Researcher: The binder covers a largely helical surface of a DUF1133 family protein from Pseudescherichia vulneris, where hydrophobic side chains lie among arginines and histidines. It is a 64-residue minibinder.

Target sequence: MIHAAEVGKPGEHARLRTLESVWIQGKLRMWGRWSYIGGGSAGNMFNQLLTSKTVSKSAINEALRRMKKAGISKPELEVFLREMLNGKNNSSLAFCSDDEGLKIDGVISAVLTSQGHDGLLGVLAQRYRWQKSKRQMAEELQVRHPEWGYMTCRRRIDMWLSLAESLLYRPMCDAFGTNSERFYLQNEPEKA

Starting binder: MTEEEKKRVKKAEKIIRNLREKLKKDGELTKEEKKSKIAMLVDHHRVFMGVPLSDEFVEEVLSD

A model of the two together, with the target as the first chain:
Amino acid sequence: MIHAAEVGKPGEHARLRTLESVWIQGKLRMWGRWSYIGGGSAGNMFNQLLTSKTVSKSAINEALRRMKKAGISKPELEVFLREMLNGKNNSSLAFCSDDEGLKIDGVISAVLTSQGHDGLLGVLAQRYRWQKSKRQMAEELQVRHPEWGYMTCRRRIDMWLSLAESLLYRPMCDAFGTNSERFYLQNEPEKA
Amino acid sequence: MTEEEKKRVKKAEKIIRNLREKLKKDGELTKEEKKSKIAMLVDHHRVFMGVPLSDEFVEEVLSD
């Protein structure tokens, strides 16, 4: 039983298992980068350029040039583009097609926005669209709650992110045709 | 409590009650997991959104 006085205490745990968390966070990282670039028609043009089937060296250089000319300062995207020029893949810089980005965004809208969870959407946007570190988010929370220590703020940021991720996980699996149970340990002995 | 705060409280209570009702239909989550999600959403509204949810409301949504 959880009493009102116990809400927000250390030891609250997200429902998601490690592999489920990795999977949903991957979708959210792709969505965050896609939505950060894809704002408005100019952003859609960059997404289309970057996700074309024939991403050539010249197309990558054109994308970097347009980012610079438009005054778009996105260091992680620049690193990603330069690594593509060198023929390397960097799994930490996930990126998606416009179709995939729209699908992820649709799930987020149906689960969070349509259900009134604008605050949780805001937490996700800070983390994944604006790419704030959890430390930065915790420090900003502490400005609003100067009576709290940093670790209390950090635990709340972790907790709210895990809540949002857990609400999105199964609907996201459904949207992508992924069995939500694939990350469970299916071979565990039942009779132990 | 101002009229604006009353509106924010009523909105947050509706959102939290809606999640609770949705979780009641879920056959895979344990009772403890459902309560944990509700508790985390209450905390989010109280802390991040600054909504003055009463202890009475919080006990209500975390019951059974």

Modeller: Every structure and outcome here is computed, and none is measured. The binder's second helix makes most of the contacts. Each variant is compared with the parent, the best design up to that point.

Researcher: What does A39->K do in that helix?

Modeller: Predicted affinity decreases. The lysine keeps alanine's contact with target I2 and adds a salt bridge to target E12. However, binder V42 trades target V7 for I2, and binder V58 and E59 stop packing against target A4. That rearrangement may cost more than the bridge supplies.

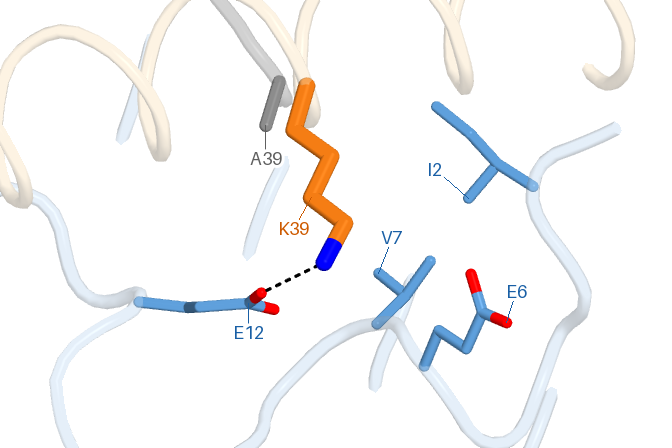
A39->K near target I2, E6, V7 and E12, with the old side chain gray, the new one orange and target residues blue. Throughout, dashed lines are the polar contacts of just the one model drawn; the description keeps to bonds found in a majority of the models.

Researcher: What about I15->N, in the first helix, with H44->F in the second?

Modeller: The pair brings a large predicted loss. N15 replaces packing on target G116 with hydrogen bonds to H117 and the Q115 and G116 backbone. F44 gives up histidine's hydrogen bond to the target L120 backbone and reaches V123. Binder D26 also loses its salt bridge to target R170. This variant alone cannot separate the two substitutions, and the parent stays.

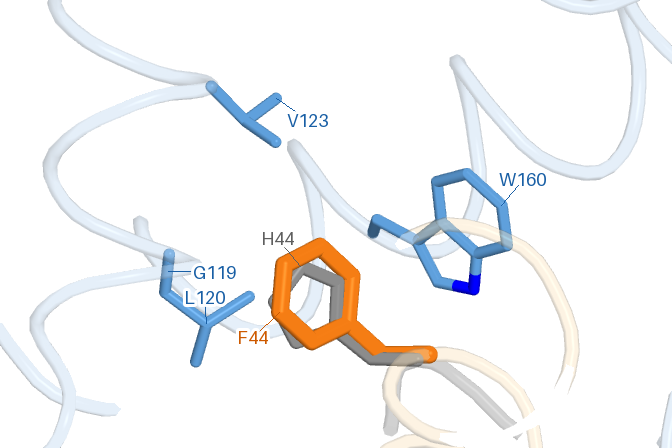
H44->F beside target G119, L120, V123 and W160.

Researcher: And K37->N with D55->N, which sits in the third helix?

Modeller: The modelled interaction gets weaker. N37 still rests against target L163 but lacks lysine's hydrogen bond to S166, perhaps because it is shorter. N55 retains only a glancing contact with target A4. Either could be responsible.

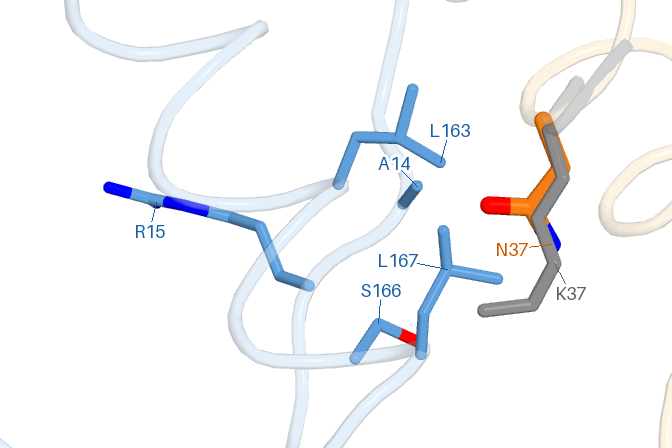
K37->N beside target A14, R15, L163, S166 and L167.

Researcher: How does H44->F fare alone?

Modeller: Predicted affinity increases, and this becomes the parent. Phenylalanine keeps the packing on target G119, L120 and W160 and adds V123. A nonpolar ring seems to suit this hydrophobic patch enough to outweigh the lost hydrogen bond, and binder F48's lost contact with target G119. This also points to I15->N as the liability in the earlier pair.

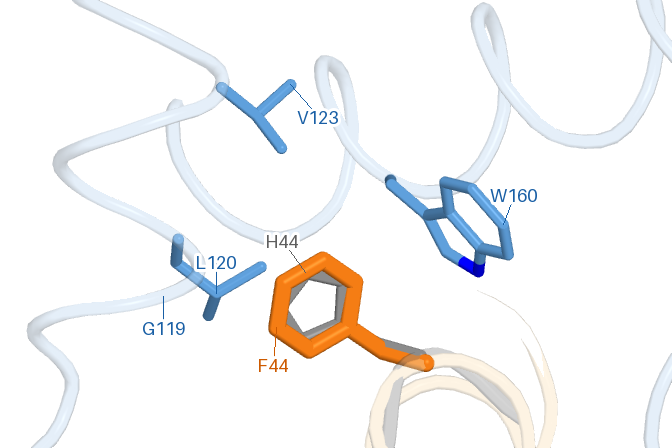
H44->F among target G119, L120, V123 and W160.

Researcher: What happens with V47->G and F48->W, further along the same helix?

Modeller: The modelled interaction gets stronger, so both are carried forward. G47 sheds valine's packing on target H145, W148, R156 and W160, and makes a backbone hydrogen bond to H145. W48 keeps phenylalanine's packing on target V123 and W160 and its backbone hydrogen bond to R144, while extending to Q126 and I157. Glycine may make room for the larger ring, though neither substitution can be credited alone.

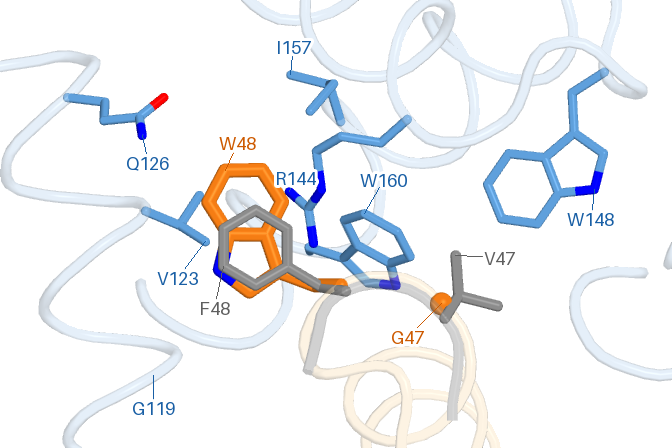
V47->G and F48->W with target G119, V123, Q126, R144, W148, I157 and W160.

Researcher: What does E32->M do, early in the second helix?

Modeller: Predicted affinity is essentially unchanged. Methionine packs against target H13, which glutamate only grazes, but that contact apparently adds little. The parent keeps E32.

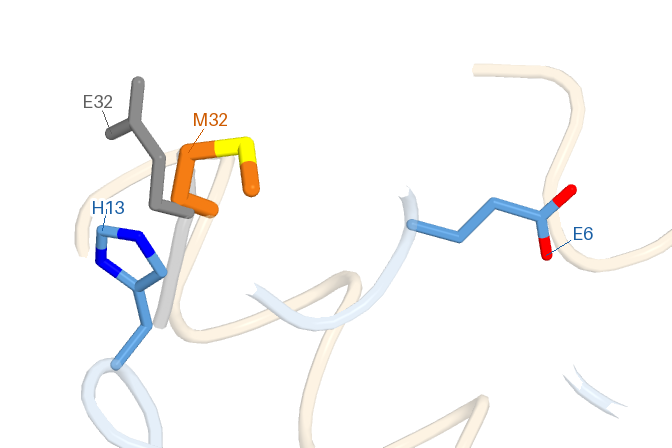
E32->M near target E6 and H13.

Researcher: How about E28->Y, in the preceding loop, with S36->T?

Modeller: The variant scores about level with the parent and is not kept. Y28 exchanges a salt bridge to target R170 for a hydrogen bond and packing, and removes a negative charge near target E181. T36 loses serine's hydrogen bond to the target P10 backbone and packs on E12 and A14 instead of G11 and A14. These trades may cancel.

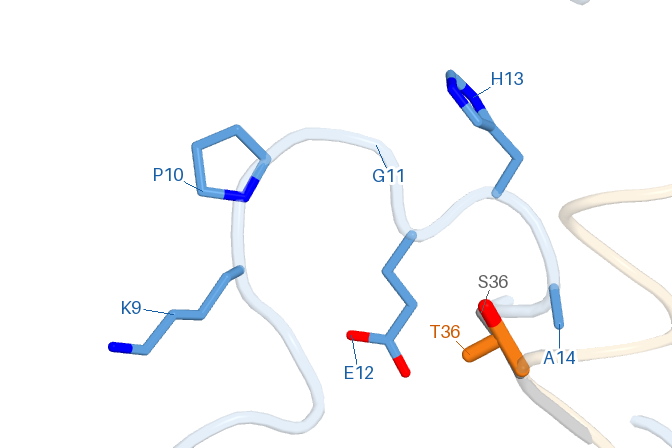
S36->T beside target residues K9 through A14.

Researcher: And L29->F, in that loop, with F44->D?

Modeller: Predicted affinity is far lower, and no reliable binding arrangement emerges. In the parent, L29 has no consistent contact with the target, whereas F44 sits against its hydrophobic patch. Burying a charge there is the likelier problem, although the pair cannot prove it.

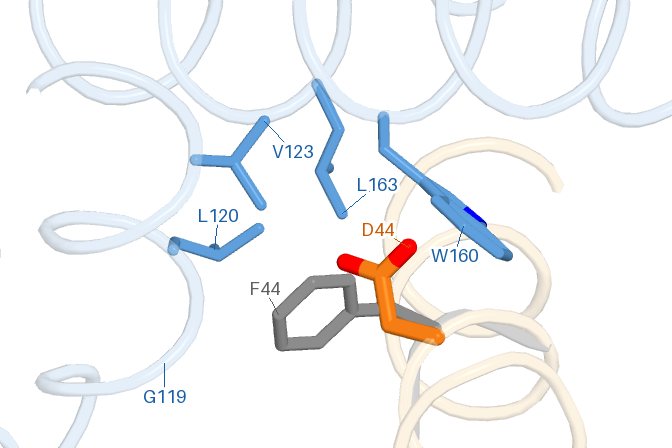
F44->D drawn on the parent's pose, with target G119, L120, V123, W160 and L163.

Researcher: What comes of D43->I with F44->L?

Modeller: A large predicted loss, with the binder's placement uncertain. Isoleucine cannot supply D43's salt bridge to target R156 or its hydrogen bond to W160, and leucine offers less surface than the F44 ring. Either or both could matter.

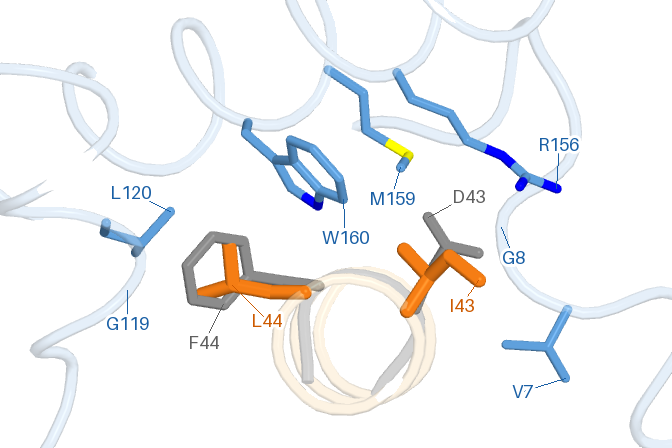
D43->I and F44->L with target V7, G8, G119, L120, R156, M159 and W160.

Researcher: What about L41->W with W48->M?

Modeller: This scores far below the parent, and the complex is too uncertain to read new contacts from. Tryptophan may be too bulky where L41 meets target H117 and L163, while methionine may not fill the space W48 occupies by target V123, Q126, I157 and W160.

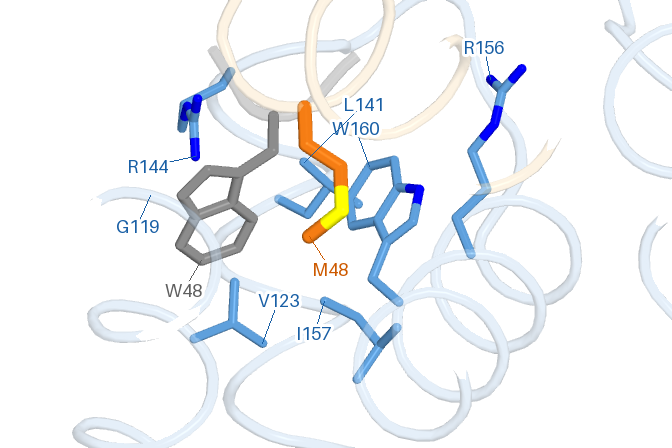
W48->M drawn on the parent's pose, with target G119, V123, L141, R144, R156, I157 and W160.

Researcher: And S36->V with F44->Q?

Modeller: Predicted affinity decreases sharply, without a dependable pose. Valine lacks the hydroxyl with which S36 can bond to the target P10 backbone, and glutamine brings a polar amide to the hydrophobic patch. The earlier threonine variant loses that bond with little effect, so suspicion leans toward binder position 44.

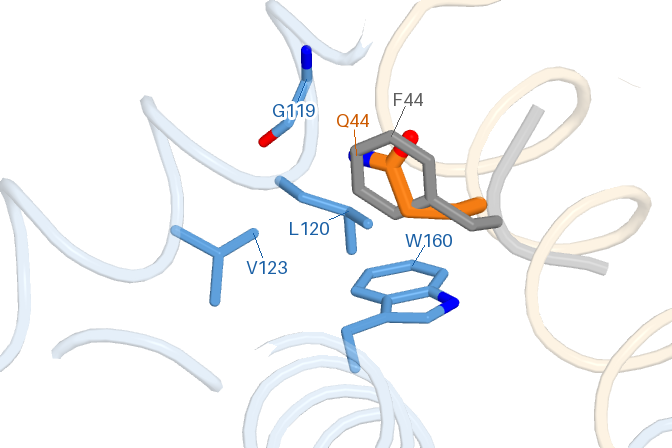
F44->Q beside target G119, L120, V123 and W160.

Researcher: What does I15->M do alongside A39->K?

Modeller: The modelled interaction gets much weaker, and the binder has no convincing placement. In the parent, I15 packs on target G116 and A39 just brushes target P10. Lysine at 39 is already unfavorable in the starting design, but methionine's share is unknown.

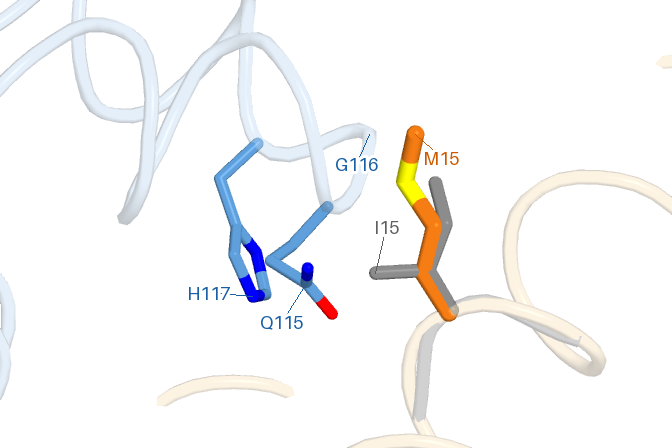
I15->M drawn on the parent's pose, with target Q115, G116 and H117.

Researcher: How does W48->N fare?

Modeller: Predicted affinity is lower. Asparagine hydrogen-bonds to target R144, makes a backbone hydrogen bond with H145 and still touches W160, but it loses V123, Q126 and I157. Binder M49 also leaves target G119. Polar contacts seem a poor exchange for the ring's broad packing.

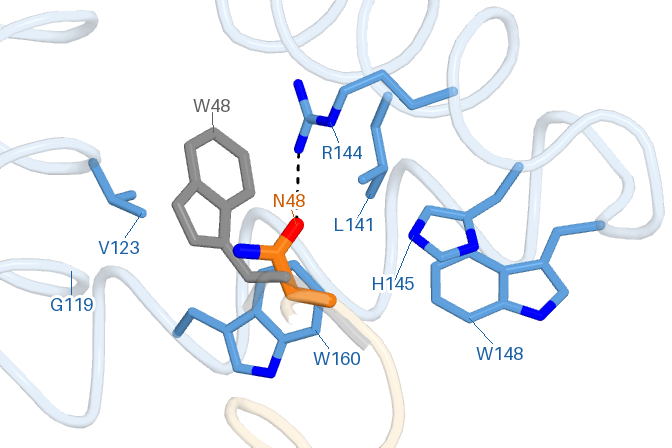
W48->N with target G119, V123, L141, R144, H145, W148 and W160.

Researcher: And F44->M?

Modeller: The predicted loss is large. Methionine still packs on target G119, L120 and W160 but misses V123, as the original histidine does. Gains elsewhere, including a salt bridge from binder K11 to target D118, do not compensate. One missing contact hardly explains so large a drop, but the ring's flat, rigid shape may matter.

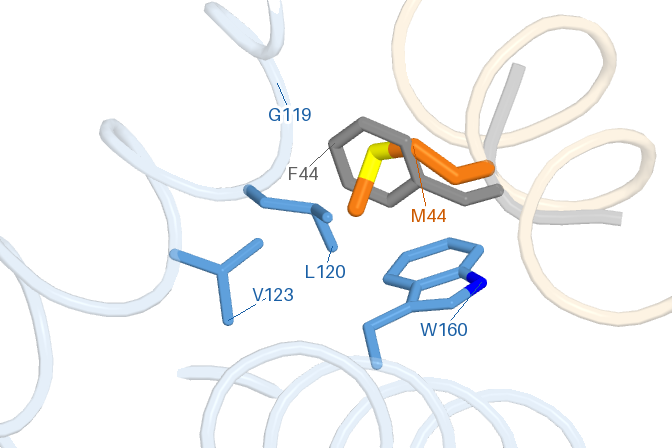
F44->M beside target G119, L120, V123 and W160.

Researcher: What about A39->S with D43->S?

Modeller: Predicted affinity holds about steady, and the parent stays. S39 only skims target V7 and G8. S43 keeps the hydrogen bond to target W160 but loses the R156 salt bridge and packing on V7 and M159, while binder V42 picks up target V7. The bridge therefore looks dispensable, at least in this pairing.

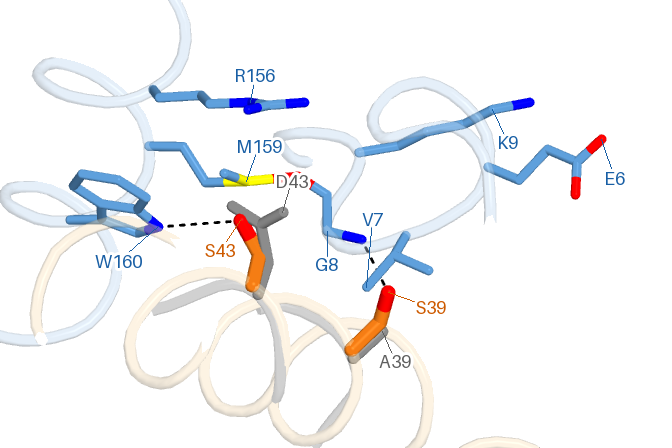
A39->S and D43->S with target E6, V7, G8, K9, R156, M159 and W160.

Researcher: What does L41->F do?

Modeller: The modelled interaction gets far weaker. Phenylalanine adds target L120 and L167 to leucine's contacts with H117 and L163, but the binder shifts on the target. The extra bulk probably pushes the helix from its preferred seat, despite the added contacts.

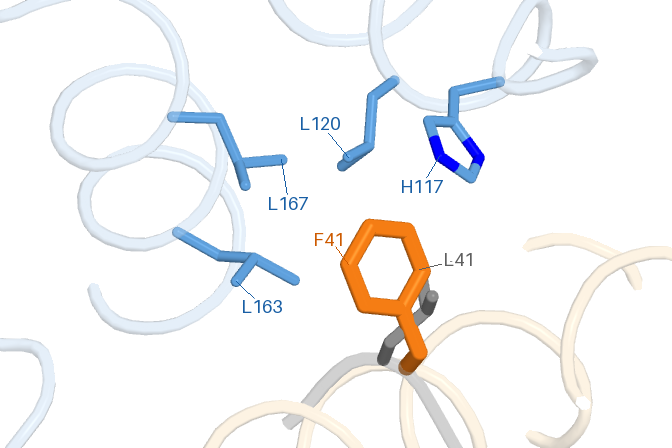
L41->F among target H117, L120, L163 and L167.

Researcher: Which design is best overall?

Modeller: The one carrying H44->F, V47->G and F48->W. Its predicted affinity is far higher than the starting design's, and its interface is modelled with confidence.

Final binder: MTEEEKKRVKKAEKIIRNLREKLKKDGELTKEEKKSKIAMLVDFHRGWMGVPLSDEFVEEVLSD

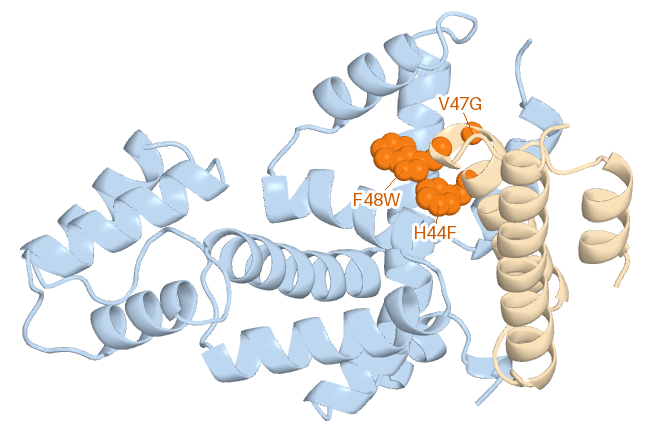
The final complex, with the target pale blue, the binder pale orange and side chains that differ from the start as orange spheres.

Researcher: What does this target want from a binder?

Modeller: The predictions favor a helix presenting two aromatic rings around target V123 and W160: phenylalanine at binder position 44, and tryptophan at 48, paired with glycine at 47. They favor leucine at 41, against target H117 and L163, and, less certainly, isoleucine at 15 against target G116 and lysine at 37 reaching target S166. Aspartate or serine at 43 can hydrogen-bond to target W160, and 39 is best kept small. Binder positions 28, 32 and 36 tolerate some change without a predicted gain.

They disfavor non-aromatic replacements at 44, asparagine at 48, bulky rings at 41 and lysine at 39. On this surface, an added salt bridge or hydrogen bond is not expected to make up for disturbed packing.